Scientist: The target is a DUF4248 domain-containing protein from Parabacteroides, with this sequence: MTDEKRKIERAWGYQELALKYFPDSKPECASVQLRRWIKLSGELTARLTACGWRPGRKVLTPRQVACIVDHLGEP
The starting design is an antibody Fv, heavy-chain first and then light-chain: VH: QVQLVQSGAEVKKPGASVKVSCKASGYNFTTGFIHWVRQAPGQGLEWMGWIYPENGQTNYTQMFQGRVTMTRDTSISTAYMEVSRLRSDDTAVYYCARLFYKIGVDGVIMVWGKGTTVTVSS VL: QSALTQPPSASGSPGQSVTISCTGTSSDVEGFDFVSWYQQHPGKAPKLMIYEVSKRPSGVPDRFSGSKSGNTASLTVSGLQAEDEADYYCSSHDSNGNPVFGGGTKLTVL

Predicted starting complex, target first:
């Protein structure tokens, strides 16, 4: 049996993912914090744009979630 | 462990070009952006730009637009930075670096190559 | 040209403390929670000492500490030792998400 890295199998809500990274924050605060990390990294912004992401999206595709998790680490 | 191994020192005349290499290991080269930072003697650190190795996309600081070219060869996990029309004030140590952004324990960190000294003199 | 302002020099005697400031002049207040500090000895690459304002990587002694107030970050080196004599750079990100460095502070141990 081949061990594989887990991959993102579904779309996520943007706030849903933010709460995984910042579980002790209120939902809106978690979303603001994740946005700060995305803006901090011009690299991540470039990777996400290449995957069809635009600022203000409320739903992330599996590729976009995988991109964030690869860049910022596991929540 | 992440390592960035740079090419050796270069001596060039004004008007020439120099191409510095940076061989990466210990991470996925294609998704790991390579930054270039230079430091003139007695001066501070100056960010030059980055390359995204997966697609070759680059982002240069305004000061280096038109004179710098960053490229890569993904088959040997190597990034390159070339400065053309060299001037004496391009004499500097040129670093490649990998910037990590991890929420939580590791935070925002930069891993540096040892630097490549480029001397531009007549 | 740097958006981060540091004093060009600082000094202290062995065993004393010294604080190096780093002041942002940009509207990038949000990025200032991600200030890092690098130590650089002559002929060497920069070494990370502090990240996210106040966190220390493994292997950095606790006599190196960081803090911020508003858009000014501070690196404090307590219990100064001769080997602390180096250049110190703060770093952050600009509004486009690119790294930016302070001009550097030469720390002299008297």
């Amino acid at each position: 049996m081949t061990d594989e890295k887990r991959k993102i199998e579904r779309a996520w809500g943007y706030q849903e993912l933010a709460l995984k990274y910042f579980p002790d924050s209120k939902p809106e605060c978690a979303s603001v914090q994740l946005r700060r990390w995305i803006k901090l990294s011009g690299e991540l912004t470039a990777r996400l744009t290449a995957c069809g992401w635009r600022p203000g999206r409320k739903v992330l595709t599996p590729r976009q979630v995988a991109c964030i998790v690869d860049h910022l680490g596991e929540p | 462990q992440v390592q960035l191994v740079q090419s050796g020192a270069e001596v060039k005349k004004p008007g020439a070009s120099v191409k510095v290499s940076c061989k990466a290991s210990g991470y996925n080269f294609t998704t790991g952006f390579i930054h270039w930072v230079r430091q003139a003697p007695g001066q501070g650190l100056e960010w030059m730009g980055w390359i995204y190795p997966e697609n070759g996309q680059t982002n240069y600081t305004q000061m280096f637009q038109g004179r710098v070219t960053m490229t890569r060869d993904t088959s040997i996990s190597t990034a390159y930075m070339e400065v053309s029309r060299l001037r004496s004030d391009d004499t500097a140590v040129y670093y490649c670096a990998r910037l990590f952004y991890k929420i939580g324990v590791d935070g925002v960190i930069m891993v540096w190559g040892k630097g490549t000294t480029v001397t531009v003199s007549s | 040209q740097s958006a981060l302002t540091q004093p060009p020099s600082a000094s202290g005697s062995p065993g004393q403390s010294v604080t190096i400031s780093c002041t942002g002049t940009s509207s990038d207040v949000e990025g200032f929670d991600f200030v890092s500090w690098y130590q650089q000895h002559p002929g060497k690459a920069p070494k990370l000492m502090i990240y996210e304002v106040s966190k220390r990587p493994s292997g950095v002694p606790d006599r190196f500490s960081g803090s911020k107030s508003g858009n000014t970050a501070s690196l404090t080196v307590s219990g100064l030792q001769a080997e602390d004599e180096a250049d110190y750079y703060c770093s952050s990100h600009d509004s486009n998400g690119n790294p930016v460095f302070g001009g550097g502070t030469k720390l002299t141990v008297l």
What does the site look like?

Colleague: It is largely helical. The target's Trp37 and Leu40 form a greasy patch, Arg36, Lys39 and Arg47 bring positive charge, and Glu43 brings negative charge. In the starting design, heavy-chain Phe33 and His35 sit at Glu43, while heavy-chain Ile103 and light-chain Phe34 pack on Trp37. Light-chain Asp33 forms a salt bridge with Arg36, and light-chain Glu30 forms one with Lys39. Residue numbers simply count along each chain. Every structure and binding effect we discuss is inferred by computation; none has been observed in an experiment.

Scientist: The first candidate has two swaps: heavy-chain glycine 104 to arginine, in CDR-H3, and light-chain histidine 93 to leucine, in CDR-L3. How does it fare?

Colleague: It shows a large predicted loss, so the working design is still the starting one. There, Gly104 has no steady target contact and light-chain His93 packs on the target's Leu40. With both swaps, the prediction no longer settles on a pose it can trust. Arginine's bulk in place of glycine may be part of the trouble, but the two swaps can't be separated.

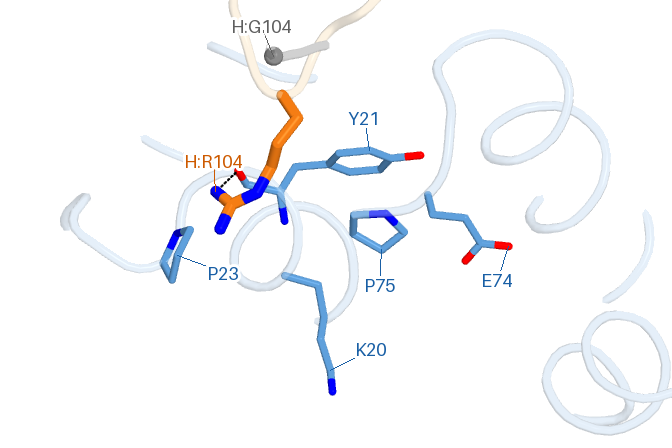
Heavy-chain glycine 104 to arginine, with the old side chain in gray, the new one in orange and target residues, including Tyr21 and Glu74, in blue. These views use one predicted model apiece and draw its polar contacts as dashes; a bond that most other predictions lack is treated as absent in the text.

Scientist: What about a single swap in CDR-H3, heavy-chain aspartate 106 to leucine?

Colleague: This one is predicted to be beneficial, and it becomes the working design. The contacts don't say why: neither Asp106 nor Leu106 touches the target steadily, and the salt bridge between light-chain Glu30 and the target's Lys39 is even lost. Since nothing else changed, the gain does belong to this swap.

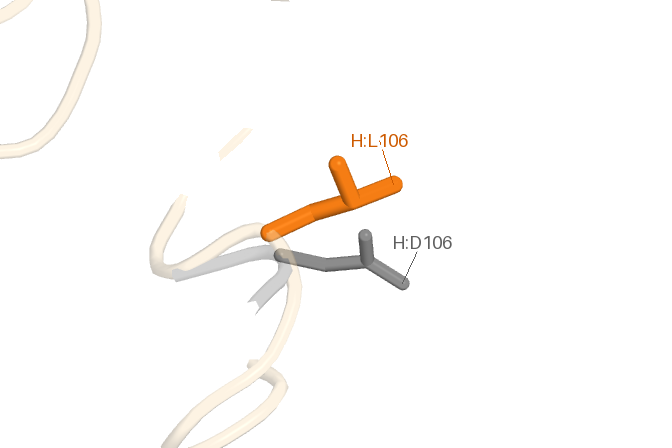
Heavy-chain aspartate 106 to leucine, with no target residue close enough to be drawn.

Scientist: Now two more in CDR-H3: heavy-chain phenylalanine 100 to threonine and heavy-chain valine 105 to arginine.

Colleague: Together they bring a predicted gain, and both are carried forward. Position 100 has no steady target contact before or after. Val105 had none either, but Arg105 packs on the target's Tyr21 and Trp37, and its side chain hydrogen-bonds to the backbone of Leu72 and Glu74. That long, polar side chain probably helps, though the whole pose shifts and the swaps came as a pair.

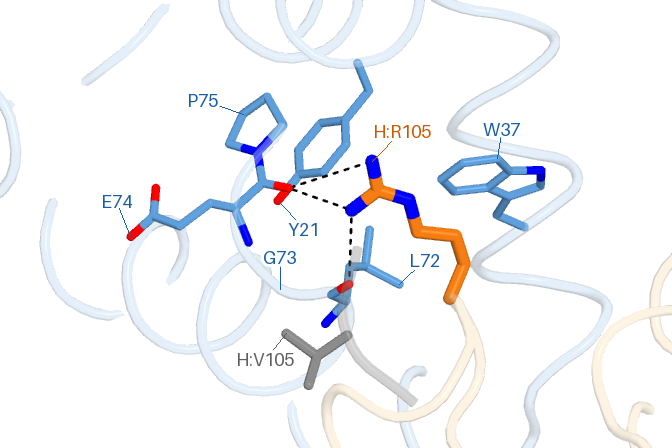
Heavy-chain valine 105 to arginine near the target's Tyr21, Trp37, Leu72 and Glu74, with the old binder laid onto the new pose.

Scientist: The next candidate pairs heavy-chain glutamine 57 to methionine, in CDR-H2, with light-chain glycine 97 to histidine, in CDR-L3.

Colleague: The pair is predicted to be strongly harmful, and the working design stands. Gln57 only grazes the target's Ala46, whereas light-chain Gly97 pairs backbone to backbone with Gly42. No trustworthy pose remains after the swaps. A side chain at position 97 may crowd that close backbone pairing.

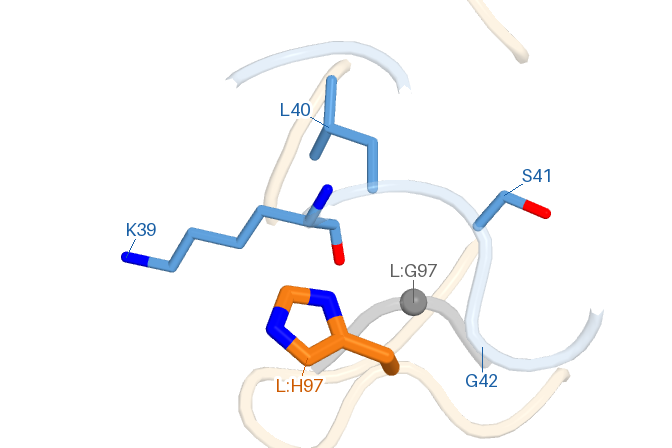
Light-chain glycine 97 to histidine beside the target's Leu40, Ser41 and Gly42.

Scientist: And heavy-chain tyrosine 101 to arginine with heavy-chain arginine 105 to glycine?

Colleague: A large predicted loss; neither is kept. Tyr101 packs on the target's Arg47 and His71. Arg101 instead forms a salt bridge with Asp70 and still reaches His71, but Gly105 merely brushes Trp37 and has no side chain to replace arginine's hydrogen bonds. The new salt bridge apparently doesn't make up for what goes missing.

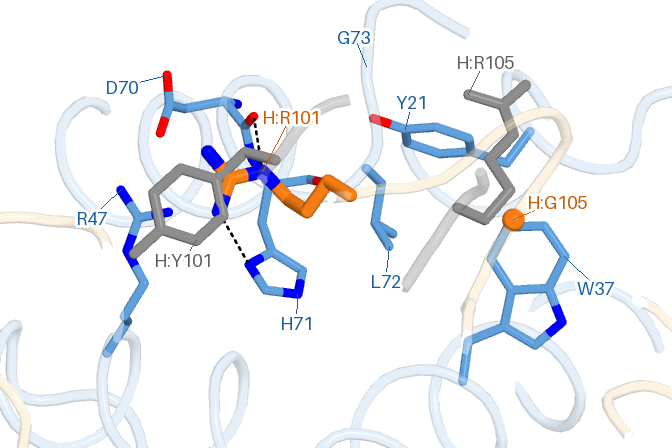
Heavy-chain tyrosine 101 to arginine and arginine 105 to glycine, near the target's Trp37, Asp70, His71 and Leu72.

Scientist: Position 101 comes up again, as heavy-chain tyrosine 101 to histidine, alongside heavy-chain leucine 106 to proline.

Colleague: That combination is predicted to be highly deleterious, so the working design is unchanged. In its current pose, Leu106 packs on the target's Trp37, Leu40 and Ser41, and its backbone hydrogen-bonds to His71. Pro106 keeps only Leu40, and His101 keeps His71 but loses Arg47. Proline probably covers less of the greasy patch than leucine does.

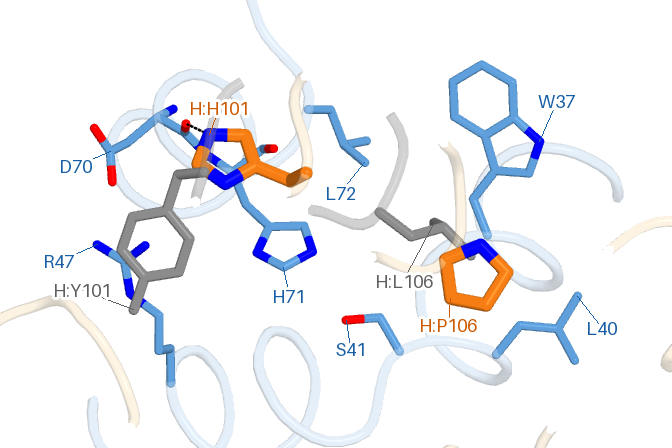
Heavy-chain tyrosine 101 to histidine and leucine 106 to proline, near the target's Trp37, Leu40, Arg47 and His71.

Scientist: What does heavy-chain asparagine 55 to arginine do, alone, in CDR-H2?

Colleague: On its own it causes a large predicted loss. Asn55 hardly meets the target's Ala50; Arg55 packs on it and hydrogen-bonds to its backbone. Elsewhere, the backbone hydrogen bond from heavy-chain Leu106 to His71 disappears. Those changes don't really explain so big a drop. The working design keeps Asn55.

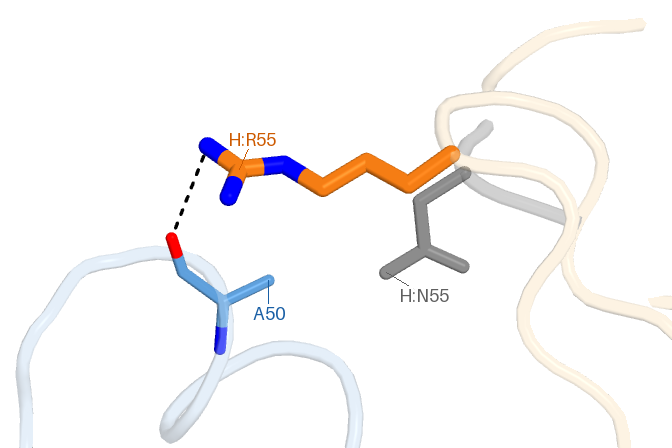
Heavy-chain asparagine 55 to arginine at the target's Ala50.

Scientist: Next, heavy-chain phenylalanine 33 to tyrosine, in CDR-H1, with light-chain aspartate 33 to asparagine, in CDR-L1.

Colleague: Small as they look, the two are predicted to be very harmful together, and neither is adopted. Heavy-chain Phe33 packs on the target's Glu43, Ala46 and Arg47; light-chain Asp33 holds a salt bridge with Arg36. The changed pair gives no dependable pose. One likely factor is that asparagine has no charge with which to keep that salt bridge.

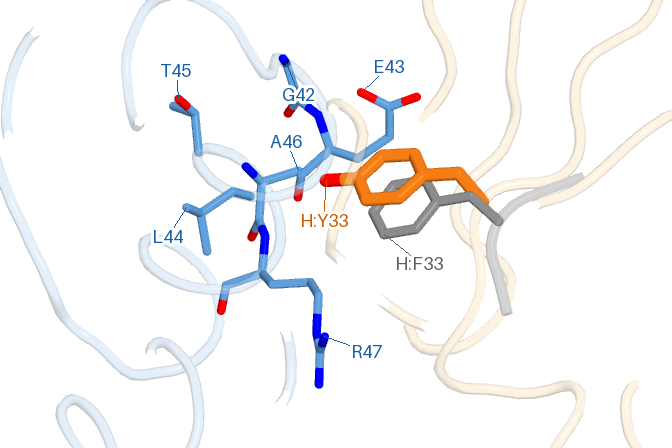
Heavy-chain phenylalanine 33 to tyrosine near the target's Glu43, Ala46 and Arg47, with the variant laid onto the earlier design's pose.

Scientist: Two tryptophans now: light-chain glutamate 30 to tryptophan in CDR-L1 and light-chain glycine 97 to tryptophan in CDR-L3.

Colleague: Another large predicted loss, leaving the working design as it was. In that design, the backbone of Glu30 hydrogen-bonds to the target's Arg36, and Gly97 still pairs with Gly42. Neither contact can be relied on afterwards, because the pose itself is uncertain. Tryptophan's size is a plausible problem at position 97, but the candidate doesn't isolate it.

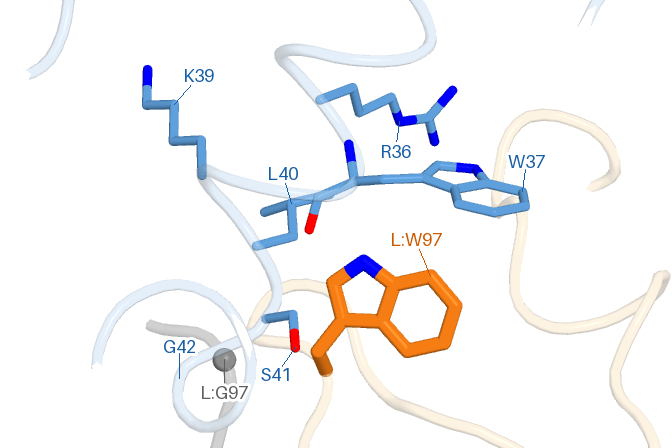
Light-chain glycine 97 to tryptophan near the target's Trp37, Leu40 and Gly42.

Scientist: How about heavy-chain glycine 107 to histidine, by itself, in CDR-H3?

Colleague: It is predicted to be strongly deleterious, and here the swap alone is responsible. His107 actually gains contact, packing on the target's His71 and hydrogen-bonding to its backbone, where Gly107 barely reached it. Yet heavy-chain Tyr101 loses both Arg47 and His71, and heavy-chain Trp50 loses Glu43. The larger side chain may displace better-placed neighbors. Gly107 stays.

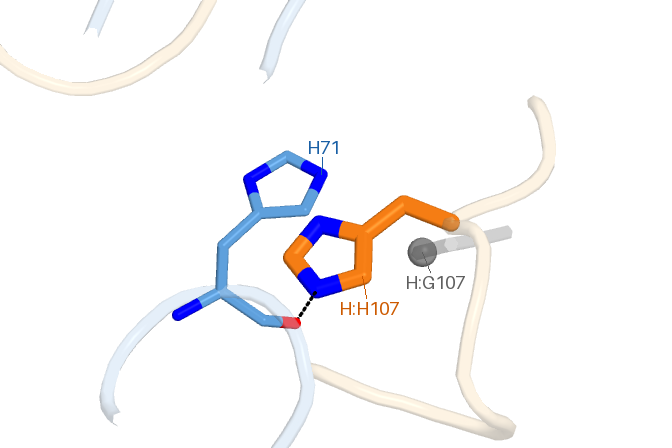
Heavy-chain glycine 107 to histidine at the target's His71.

Scientist: Another single swap, light-chain glycine 31 to phenylalanine, in CDR-L1?

Colleague: A large predicted loss, and it is not carried forward. Gly31 lies at the edge of the target's Leu40, and Phe31 finds no steady contact at all. Light-chain Asp28 gains a salt bridge with Arg36, while heavy-chain Leu106 loses its backbone hydrogen bond to His71. The contacts leave the size of the loss unexplained.

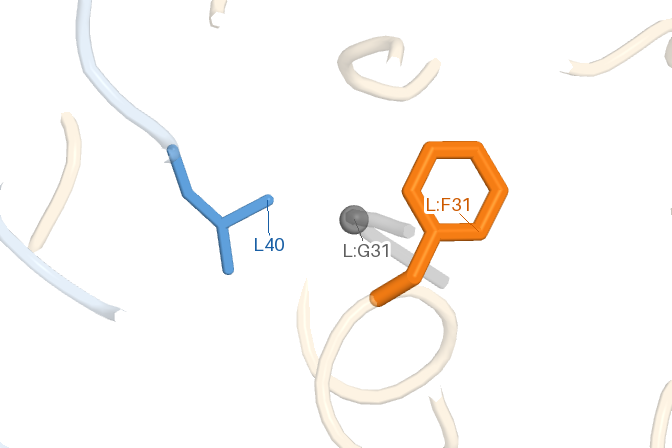
Light-chain glycine 31 to phenylalanine near the target's Leu40.

Scientist: Then heavy-chain arginine 105 to glycine together with heavy-chain leucine 106 to alanine.

Colleague: Predicted to be very harmful; the working design holds on to Arg105 and Leu106. Both replacements lose steady contact with the target, the pose shifts, and heavy-chain Tyr101 comes away from Arg47. Glycine and alanine are probably too small to fill the space, though this doesn't show which swap costs more.

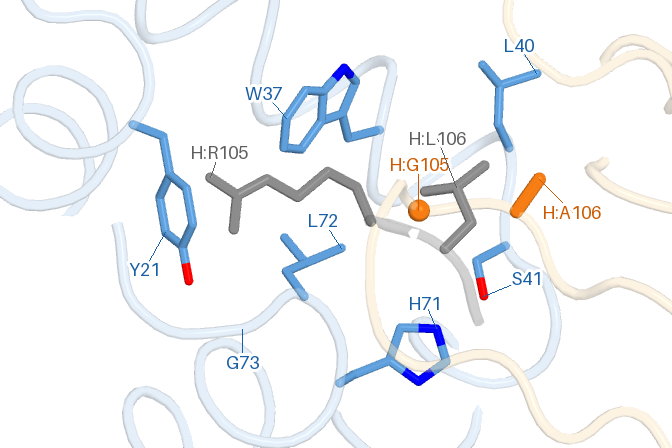
Heavy-chain arginine 105 to glycine and leucine 106 to alanine, near the target's Tyr21, Trp37, Leu40 and Leu72.

Scientist: What if heavy-chain tyrosine 101 becomes phenylalanine and heavy-chain arginine 105 becomes isoleucine?

Colleague: The result is a large predicted loss, with the working design retained. Phe101 packs on the target's Ser41, Glu43 and His71, and heavy-chain Ile103 gains Tyr21 and Trp37. But Ile105 only skims Trp37, and its side chain can't hydrogen-bond as arginine's did, which may matter most. The pose also shifts, and Trp50 and Leu99 of the heavy-chain both leave Glu43.

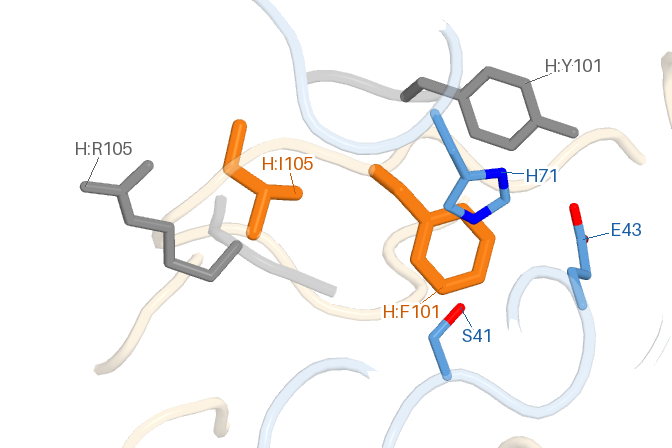
Heavy-chain tyrosine 101 to phenylalanine and arginine 105 to isoleucine, near the target's Ser41, Glu43 and His71, with the old binder laid onto the new pose.

Scientist: Consider heavy-chain proline 53 to isoleucine, in CDR-H2, with light-chain histidine 93 to arginine, in CDR-L3.

Colleague: The pair is predicted to be helpful, and both swaps join the working design. Position 53 has no steady target contact either way. Light-chain His93 was only skirting the target's Leu40; Arg93 packs on it and forms a salt bridge with Glu43. Opposite charges make Arg93 the likelier contributor, but neither swap was tested alone.

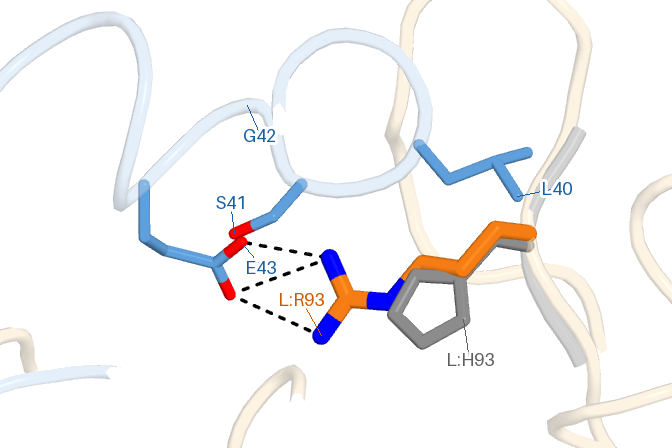
Light-chain histidine 93 to arginine near the target's Leu40 and Glu43.

Scientist: And light-chain arginine 93 to leucine with light-chain glycine 97 to glutamate?

Colleague: These are predicted to be strongly deleterious together, so Arg93 and Gly97 remain. No reliable pose survives. Leucine has no charge to offer the target's Glu43, which probably costs something, and Gly97 is again replaced by something larger.

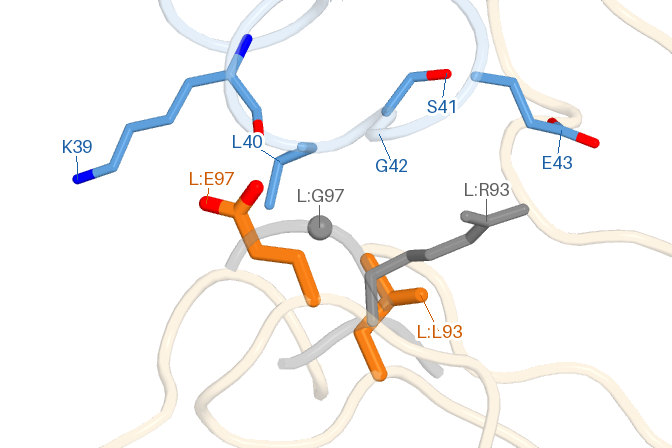
Light-chain arginine 93 to leucine and glycine 97 to glutamate, near the target's Leu40, Gly42 and Glu43.

Scientist: Two aromatic exchanges: heavy-chain tyrosine 52 to tryptophan, in CDR-H2, and light-chain phenylalanine 34 to tryptophan, in CDR-L1.

Colleague: A predicted loss, plain but less severe than most; the working design stays put. Trp52 keeps the target's Arg47 and adds Ala46 and Ala50, and light-chain Trp34 keeps Trp37 and Leu40. Meanwhile, heavy-chain Phe33 leaves Ala46 and heavy-chain Lys102 loses its backbone pairing with His71. The extra bulk may disturb these neighbors.

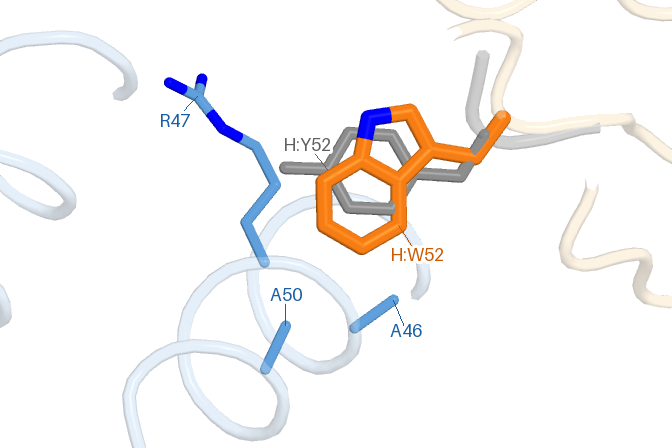
Heavy-chain tyrosine 52 to tryptophan near the target's Ala46, Arg47 and Ala50.

Scientist: And heavy-chain tyrosine 101 to tryptophan with light-chain glycine 97 to tryptophan?

Colleague: That is a large predicted loss, with no pose to trust. Tyr101's packing on the target's Arg47 and His71 and Gly97's pairing with Gly42 are both put at risk. Added size is a reasonable suspect, but the blame can't be divided.

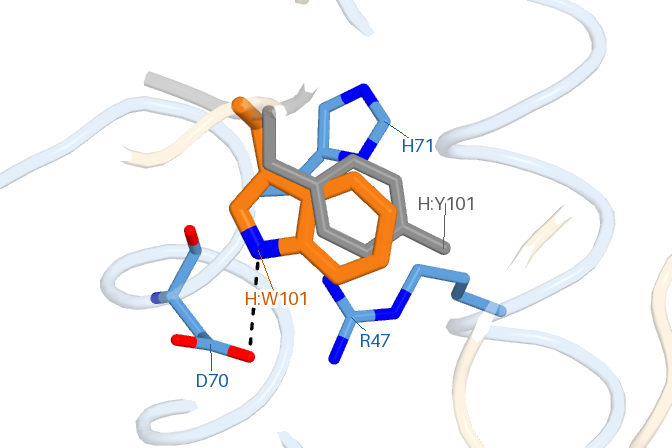
Heavy-chain tyrosine 101 to tryptophan near the target's Arg47, Asp70 and His71.

Scientist: That was the last candidate. Where does the working design end up?

Colleague: The overall best carries heavy-chain Ile53, Thr100, Arg105 and Leu106, plus light-chain Arg93. It shows a large predicted gain over the start, with a confidently predicted interface.
Final design, heavy-chain then light-chain: VH: QVQLVQSGAEVKKPGASVKVSCKASGYNFTTGFIHWVRQAPGQGLEWMGWIYIENGQTNYTQMFQGRVTMTRDTSISTAYMEVSRLRSDDTAVYYCARLTYKIGRLGVIMVWGKGTTVTVSS VL: QSALTQPPSASGSPGQSVTISCTGTSSDVEGFDFVSWYQQHPGKAPKLMIYEVSKRPSGVPDRFSGSKSGNTASLTVSGLQAEDEADYYCSSRDSNGNPVFGGGTKLTVL

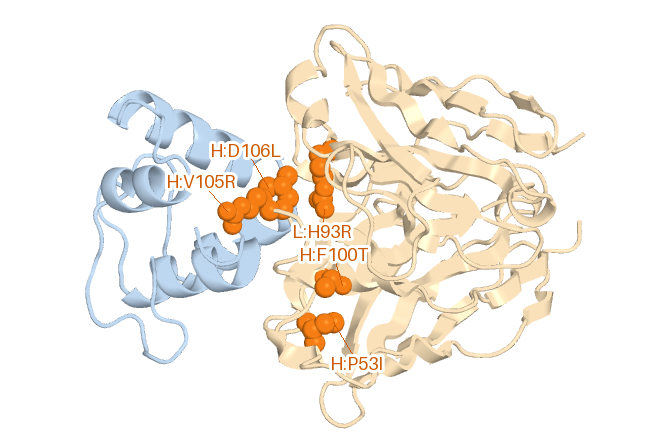
The whole final complex, with the target in pale blue, the binder in pale orange and the side chains that differ from the start as orange spheres.

Scientist: So what does this target want from a binder?

Colleague: The predictions favor a greasy center with charges matched around it. Against the target's Trp37 and Leu40, they favor heavy-chain Leu106 and light-chain Phe34. Leucine 106 beat aspartate on its own; proline and alanine lost there, but in company. Heavy-chain position 105 seems to want a long side chain that can hydrogen-bond: every candidate without Arg105 fell, always with a second swap.

For charge, light-chain Arg93 suits Glu43, light-chain Asp33 suits Arg36, and heavy-chain Lys102, never swapped, meets Asp70. Aromatic Phe33 and Tyr101 on the heavy-chain look worth keeping, although their replacements were never tested alone.

Avoid bulk where the chain runs close. Light-chain Gly31 and heavy-chain Gly107 each lost heavily when swapped singly, and light-chain Gly97 failed with every larger residue, always alongside another change. Nor is added contact enough: heavy-chain Arg55 and His107 both gained some and were still predicted to be harmful.